The target is a DUF2262 domain-containing protein from Fusobacterium.

Target sequence: MNYLKIYSYNGIHLGQHISEFYSTLVPENIFFQGMSISYVFQKDNKLCLKRKNNAICDENTIAFLDIDIGCMQVVRIYILKENKEYKFLDSIKIGTIIDKNLKNILELELEDYEGWDLPEYYSKKYKELCLSFDTNFNNGIETIREISFSLNTINRLEYYKKIKIKNILDCKKIEDIYDYYYDGSVVCKEFKIDLKDKRISFMINEYKFTFNLLTGEIKKIFDTKKMLEIKRS

Starting minibinder sequence: MTKKKYKEIVKEAFKSLRLFGIDIRKNKKDKASVEVLLDKIKVDVSLKKVKEIFDDYVEKVENGEDFNEAFFELRKKLKELAK

The two are predicted to dock like this:
Amino acid sequence: MNYLKIYSYNGIHLGQHISEFYSTLVPENIFFQGMSISYVFQKDNKLCLKRKNNAICDENTIAFLDIDIGCMQVVRIYILKENKEYKFLDSIKIGTIIDKNLKNILELELEDYEGWDLPEYYSKKYKELCLSFDTNFNNGIETIREISFSLNTINRLEYYKKIKIKNILDCKKIEDIYDYYYDGSVVCKEFKIDLKDKRISFMINEYKFTFNLLTGEIKKIFDTKKMLEIKRS
Amino acid sequence: MTKKKYKEIVKEAFKSLRLFGIDIRKNKKDKASVEVLLDKIKVDVSLKKVKEIFDDYVEKVENGEDFNEAFFELRKKLKELAK
């Protein structure tokens, strides 16, 4: 089914598994947000040398993807104000005027971030994929500043909550850790990715967990205090 | 810290929280709606308390503290406020 094609950027769409595009990623443009990866697209393929916040790294960033490492799938696509070429439905782009006609066609509703002065329109027509527009207001005219799409969060989180292991050292897949991370019973630190060796790793206490990037399967658990690998049956 | 930078950090925090099932909306003059999707909780809480939690987060990010740890604490405080 190709309906997810309209929720794509640079040939990568919502729900797409990292195994289908990991070889095209530039390591320097990968950033962690806990159990999520943000991959940034830069103007003129420039390297992203500095992370400043969760999503926007510098003035060259034109889009980013969020990948949930519990399932290794794209869960959000974010088109930034610097992106001059992207078009949603072949016509809606950064700078498009948010007039009455567009509001009616997309059934846009303004979400109230009044206390933070962060206005955003959400589409009722495309609400399953959380289509939203951040805005500019200039001389009485509202225009699209940023565009985002995302997968529904609740189904994903409910899946992780059903996965139950008693001991994190019995971990078989990266998803086995997700509910512990989500509810705060473990703290995950020092997230790292190795695209060449197809590995993703992080620390819980003294243990370094290493997973296969493409399958999410555990590769090893290393006890950094004892300097030895935990044996797995 | 500039007002622009503050808004950028908070905006990205709101969007990131949605990925983890936490929605925050201003409800009334002095209230915010905090929804924790997985727990099926939606409560109105003091807007002042929510802003204080976000101000603490922004300060940590601005001071160069580990982003992942700061964001973890932000999620934890919001979940506790919603109980």

Every structure and every effect on binding described here is a computer prediction rather than a measurement.

## Round 1: Positions 15, 21 and 75

The substitutions are K15D, G21S and R75Y, and the predicted hold on the target is far looser than that of the starting design, our first reference. The variant cannot be placed reliably, so any explanation is inference. Binder Lys15, in helix 1, forms a salt bridge with target Glu120, which aspartate would repel. Tyrosine might also disrupt binder Arg75's hydrogen bond to the target's Tyr182 backbone.

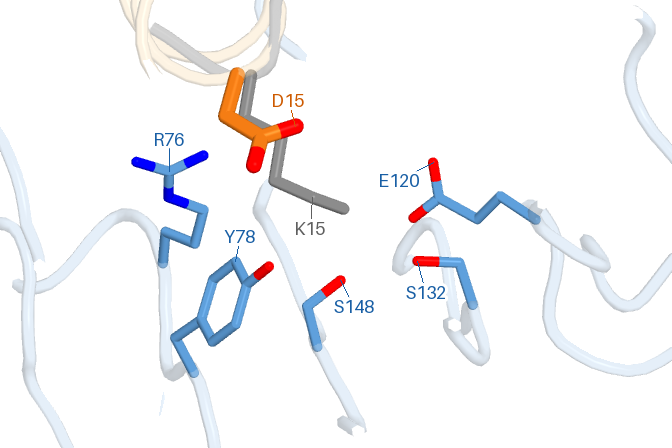
K15D overlaid on the earlier pose near target Arg76, Tyr78 and Glu120, with the old side chain gray, the new one orange and target residues blue. The close-ups each come from a single predicted structure, whose polar contacts are dashed; the description keeps to bonds found in a majority of the models.

## Round 2: Positions 16, 20 and 51

With S16D, F20M and K51Q, the modelled complex seems more tightly bound. In helix 1, Asp16 trades serine's hydrogen bond to target Gln33 for a salt bridge with Arg76. Flexible Met20 keeps phenylalanine's contact with target Tyr181 and adds Tyr182. In helix 2, Gln51 stays against target Trp116 but loses Gly115. The individual contributions cannot be separated, and all three enter the new reference.

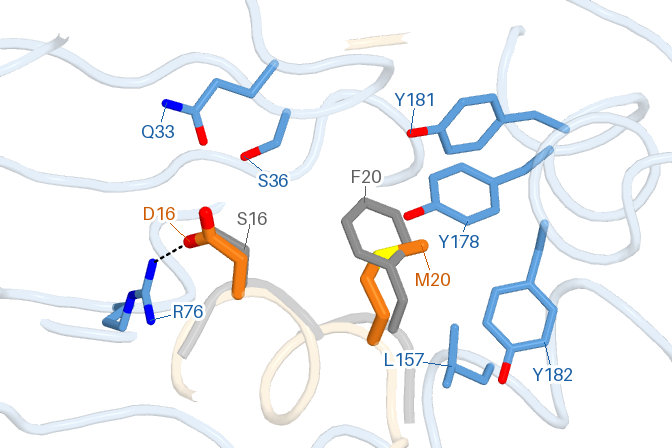
F20M and S16D with target Gln33, Arg76, Tyr181 and Tyr182.

## Round 3: Positions 15 and 37

I'd call K15T with L37N a predicted loser for binding. Binder Lys15 reaches three target acids, Glu120, Asp134 and Glu146. Short, neutral threonine hydrogen-bonds to target Arg76 but gives up all three, a likely cost. The binder's loop residue Asn37 settles against target Ile154, which leucine only grazes.

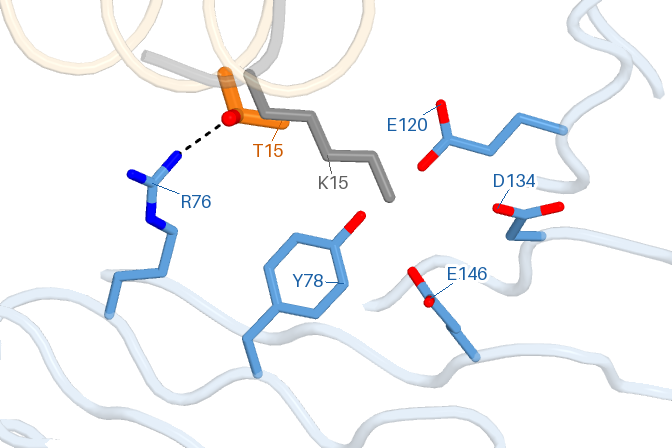
K15T with target Arg76, Glu120, Asp134 and Glu146.

## Round 4: Positions 11 and 37

The K11Q and L37E variant is predicted to bind less favorably than the reference. In helix 1, Gln11 keeps target Leu118 and hydrogen-bonds to Arg145, but forfeits lysine's salt bridges with Asp134 and Glu146. Binder Glu37 brings a charge against hydrophobic target Ile154. Either could be responsible.

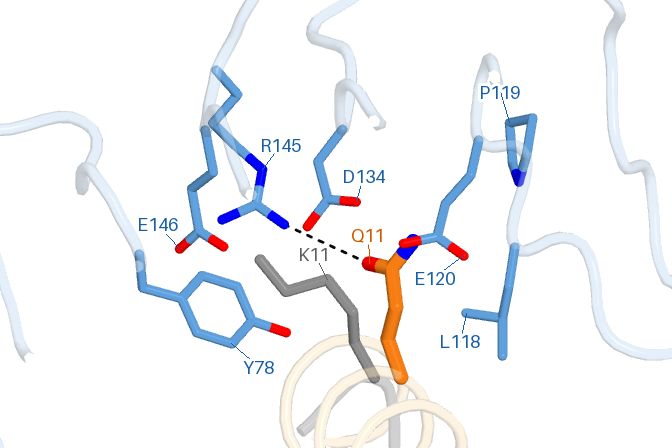
K11Q with target Leu118, Asp134, Arg145 and Glu146.

## Round 5: Positions 16, 37 and 38

Given D16Q, L37V and L38F, the variant is expected to fall far short of the reference in binding. Neutral binder Gln16 loses the salt bridge to target Arg76, plausibly an important anchor. In the binder's loop, Val37 makes no lasting contact, while bulkier Phe38 keeps target Leu157, Lys161 and Tyr182 but loses Glu158.

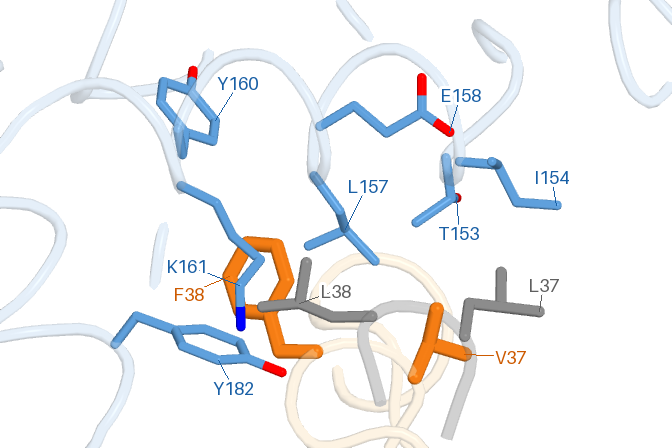
L38F and L37V with target Ile154, Leu157, Lys161 and Tyr182.

## Round 6: Positions 11 and 68

After K11Y and N68S, predicted affinity holds about level, and the reference stays. Binder Tyr11 lies against target Leu118 and Asp134 and hydrogen-bonds to Glu120, perhaps compensating for lysine's lost salt bridges. In helix 3, Ser68 preserves asparagine's hydrogen bond to the target's Gly34 backbone.

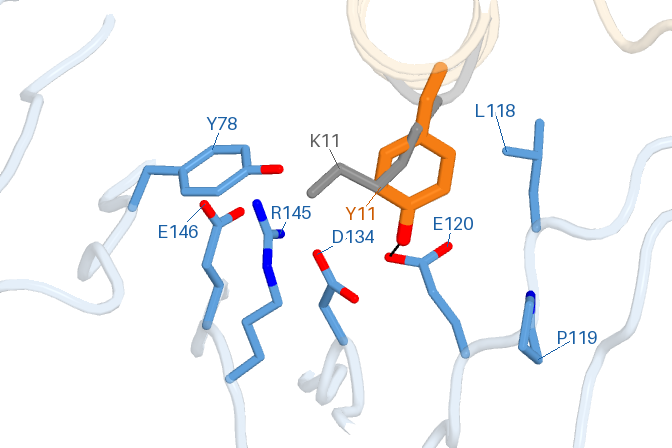
K11Y with target Leu118, Glu120 and Asp134.

## Round 7: Positions 12 and 67

The substitutions are E12L and F67L, and the predicted hold on the target is tighter. In helix 1, Glu12 has no stable partner, whereas leucine rests against target Tyr78, a ring suited to a hydrophobic neighbor. Nearby, binder Lys11 gains a hydrogen bond to Tyr78, and Lys15 to target Ser132 and Ser148. In helix 3, residue 67 shifts from target Gln33 to Lys52. Both substitutions join the reference.

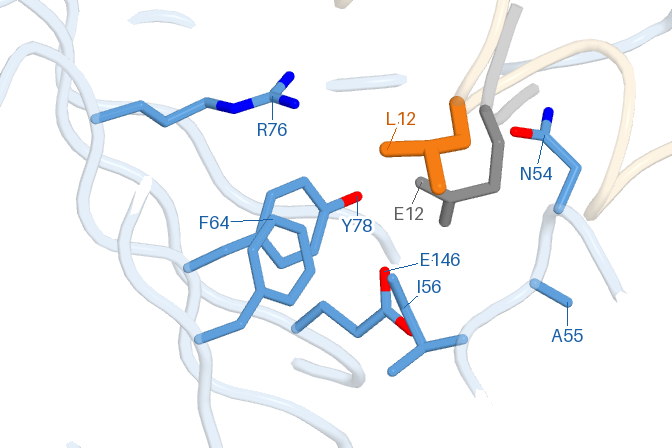
E12L with target Ile56, Arg76 and Tyr78.

## Round 8: Positions 14, 36 and 75

With F14V, V36Y and R75K, the modelled complex seems far more loosely bound. No dependable arrangement emerges, leaving only the old contacts as clues. Valine may be too small to replace binder Phe14 against target Tyr113. Lysine may not reproduce binder Arg75's hydrogen bonds to the target backbone at Tyr181 and Tyr182. Binder Val36, on a strand, only brushes Tyr182.

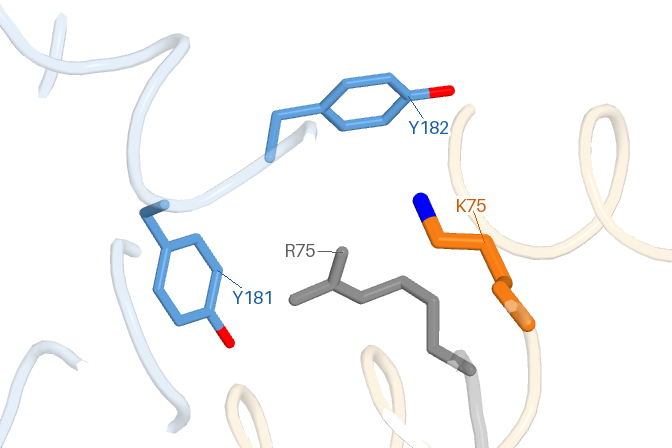
R75K overlaid on the earlier pose, with target Tyr181 and Tyr182.

## Round 9: Positions 18 and 54

I'd call R18E with F54K a loser for predicted binding. Binder Glu18 hydrogen-bonds to target Tyr113 and Tyr122 but lacks arginine's packing against Tyr122. In helix 2, Lys54 exchanges phenylalanine's contact with target Trp116 for a salt bridge to Glu114, and binder Val10 also leaves Trp116. The new polar contacts apparently do not repay the lost packing.

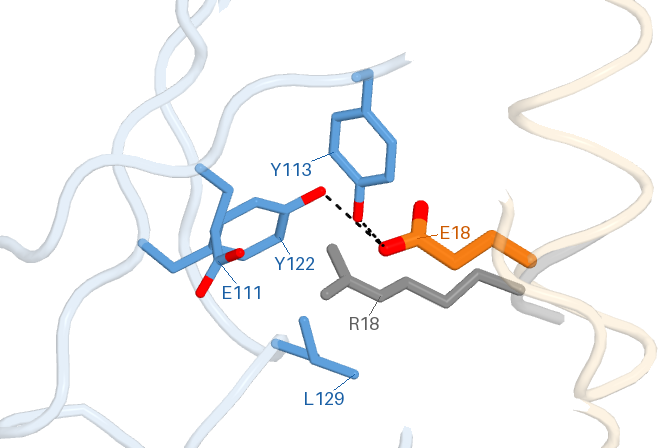
R18E with target Tyr113 and Tyr122.

## Round 10: Positions 15, 18 and 19

The K15Y, R18L and L19E variant is computed to bind far less favorably than the reference. Binder Tyr15 reduces the salt bridge with target Glu120 to a hydrogen bond, and Leu18 loses target Tyr122. Binder Glu19 replaces leucine's packing with salt bridges to target Arg76 and Arg156, but binder Asp16 loses its own bridge to Arg76. The two acids may compete for one partner.

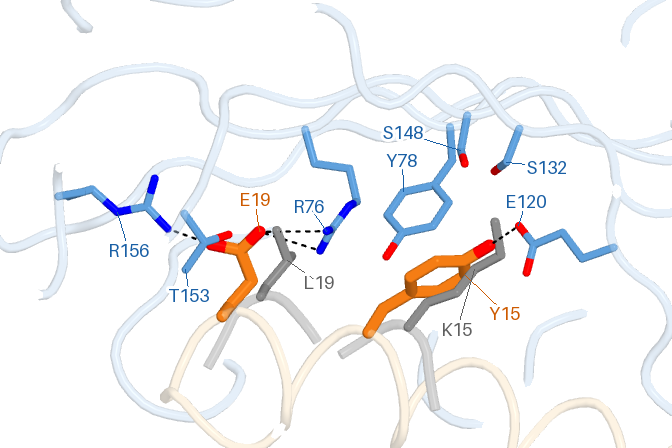
L19E and K15Y with target Arg76, Tyr78, Glu120 and Arg156.

## Round 11: Positions 57, 62 and 71

Given Y57F, E62D and F71Y, the variant is expected to bind less well than the reference. Binder positions 57 and 62, in helix 2, have no persistent target contact before or after, and residue 71 stays against target Gln33. These contacts do not explain the decline, though binder Lys7 and Lys11 lose interactions elsewhere.

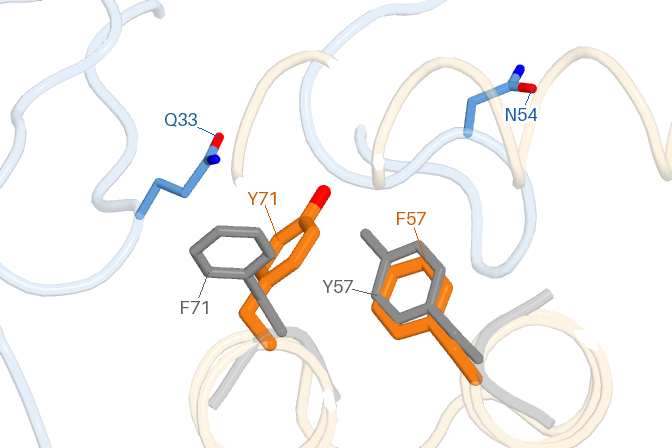
F71Y and Y57F with target Gln33 and Asn54.

## Round 12: Positions 16, 18 and 19

As a result of D16L, R18K and L19F, predicted affinity drops sharply. Binder Leu16 touches target Gln33 but cannot pair with Arg76. Binder Lys18 leaves target Tyr122 for Glu111 and Tyr113, while Phe19 retains much of leucine's role. As in round 5, removing Asp16 accompanies a large loss, although neither round isolates it.

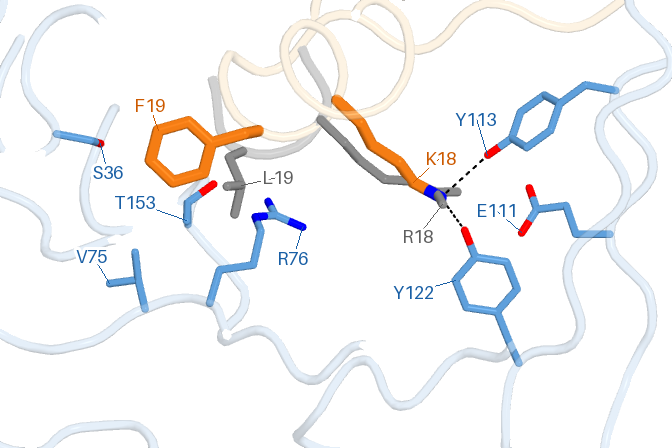
L19F and R18K with target Arg76, Glu111, Tyr113 and Tyr122.

## Round 13: Positions 12 and 24

The substitutions are L12E and I24A, and the computed hold on the target is looser. Restoring binder Glu12 removes the packing against target Tyr78 and puts a negative charge near Glu146. The hydrogen bonds that binder Lys11 and Lys15 gained in round 7 disappear too. This supports leucine here, but shortening the binder's strand residue Ile24 also costs a contact with target Tyr113.

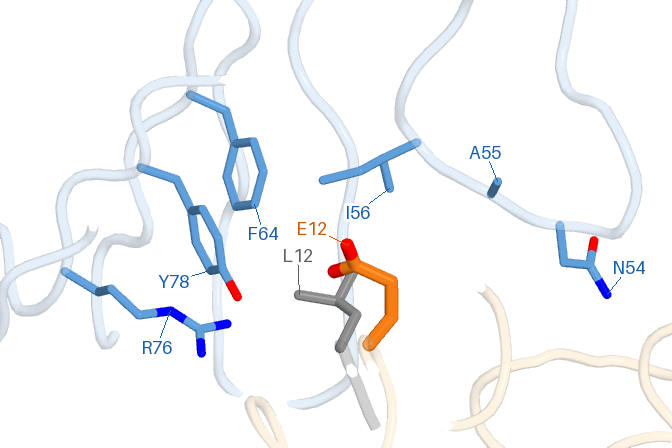
L12E with target Ile56, Arg76 and Tyr78.

## Round 14: Positions 15 and 50

With K15R and V50D, the predicted complex seems much more loosely bound. Binder Arg15 keeps target Tyr78 and Glu120, though it loses the hydrogen bonds to Ser132 and Ser148. In helix 2, Asp50 abandons valine's contact with target Trp116. Putting a charge at this hydrophobic spot seems the likelier culprit.

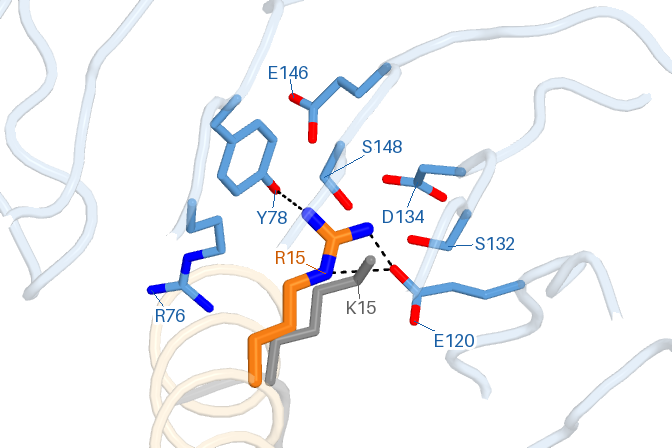
K15R with target Tyr78, Glu120, Ser132 and Ser148.

## Round 15: Positions 8 and 26

I'd call E8K with K26V roughly neutral for predicted binding, so neither is kept. In helix 1, Lys8 gives up glutamate's salt bridge with target Arg145 and only skims Ile56 and Cys57. Binder Val26 loses a salt bridge with target Glu114 but adds contact with Trp116. Neither bridge appears essential.

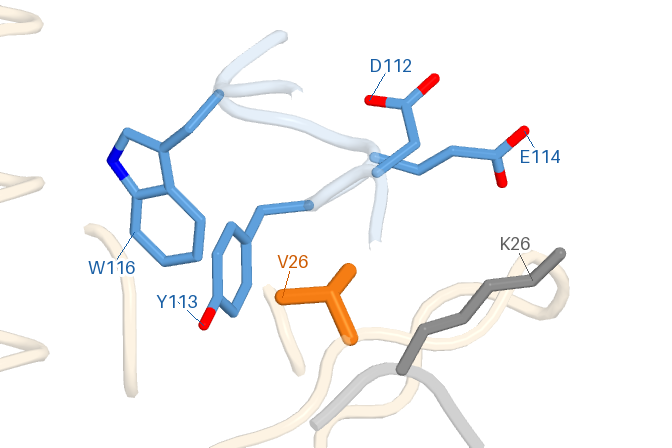
K26V with target Tyr113, Glu114 and Trp116.

## Round 16: Positions 8 and 68

The E8K and N68D variant is predicted to bind more favorably than the reference and replaces it. Binder Lys8 now lies against target Ile56 and Cys57, and Leu12 gains target Lys52 and Asn53. Binder Asp68 keeps the hydrogen bond to the target's Gly34 backbone, adds one at Gln33 and touches Phe191. A carboxylate suits exposed backbone NH groups. Round 15 hints that Asp68 matters, but the two substitutions may cooperate.

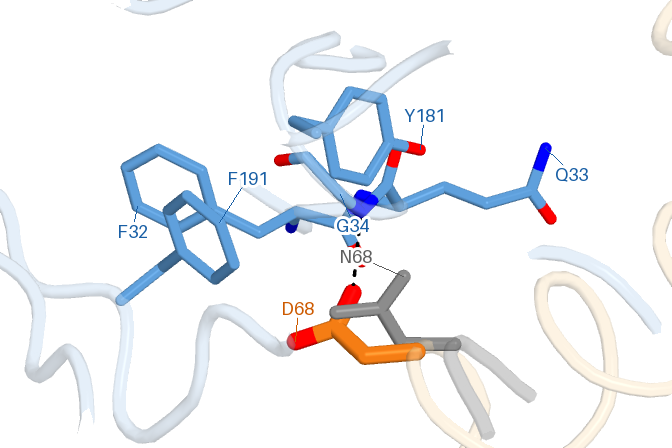
N68D with target Gln33, Gly34 and Phe191.

## Round 17: Positions 7 and 11

Given K7R and K11H, the variant is expected to roughly equal the reference in binding, and it is not carried forward. Binder Arg7 preserves the salt bridge with target Asp117 but loses Leu118. Binder His11 gives up lysine's salt bridges, yet touches target Leu118 and Asp134 and hydrogen-bonds to Glu120, much as tyrosine does in round 6.

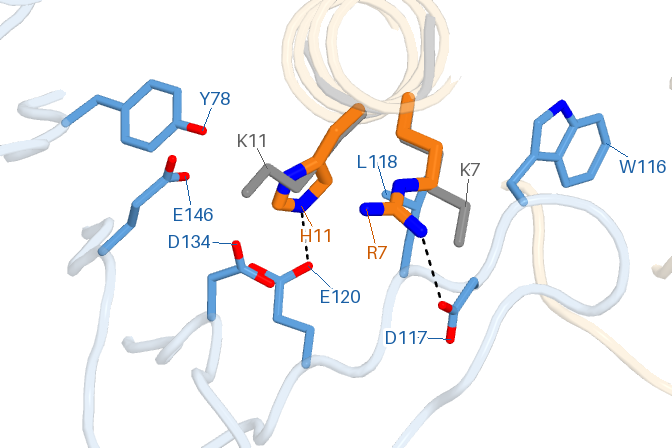
K11H and K7R with target Asp117, Leu118, Glu120 and Asp134.

## Round 18: Positions 26 and 61

As a result of K26N and V61Y, predicted affinity falls steeply, and the variant has no trustworthy placement. Binder Lys26 hardly meets target Glu114, whereas Val61, in helix 2, rests against target Asn53 and makes a backbone hydrogen bond to Arg51. Tyrosine may be too bulky there, though this is inferred from the old contacts alone.

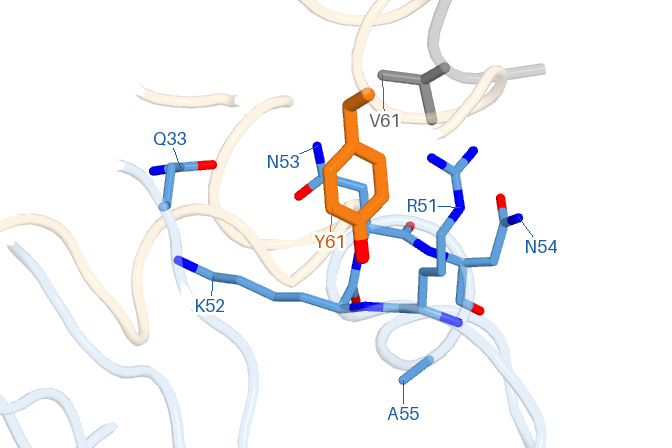
V61Y overlaid on the earlier pose, with target Arg51, Lys52 and Asn53.

## What the predictions favor

The best design comes from round 16 and carries E8K, E12L, S16D, F20M, K51Q, F67L and N68D. Its interface is confidently modelled, and it is predicted to bind far better than the start.

Final sequence: MTKKKYKKIVKLAFKDLRLMGIDIRKNKKDKASVEVLLDKIKVDVSLKKVQEIFDDYVEKVENGEDLDEAFFELRKKLKELAK

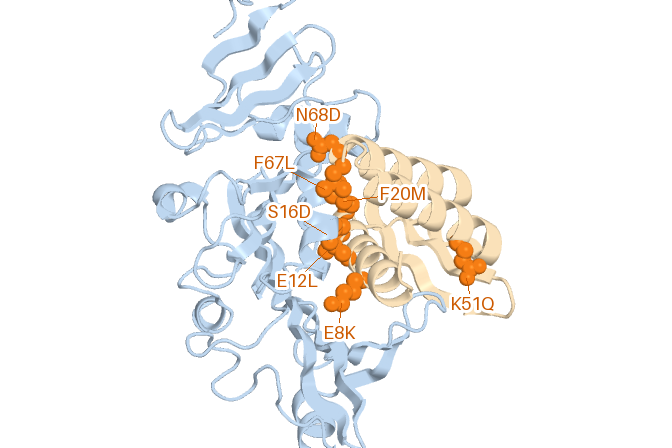
The final complex, with the target pale blue, the binder pale orange and side chains that differ from the start as orange spheres.

Because substitutions come in groups, these preferences are inferences. Binder helix 1 carries much of the interface. The predictions favor Lys15 facing target Glu120, Asp16 facing Arg76 and Lys52, and Arg18 against Tyr122. Hydrophobic Leu12 suits target Tyr78 and Ile56, and Leu19 and Met20 add packing. Binder position 11 accepts lysine, tyrosine or histidine, each touching target Leu118 and engaging a nearby acid.

They also favor hydrophobic cover for target Trp116, from binder Val10, Phe14, Val50 and Phe54, and for target Leu157 and Tyr182, from binder Leu38. On helix 3, they favor side chains that hydrogen-bond to the target backbone: Asp68 at Gln33 and Gly34, and Arg75 at Tyr181 and Tyr182.

The predictions argue against replacing binder Lys15, Arg18 or Arg75, neutralizing Asp16, shrinking Phe14, enlarging Val61, or putting charges at binder positions 12, 19, 50 and 54. Against this target, a new salt bridge is a doubtful bargain when it displaces hydrophobic packing.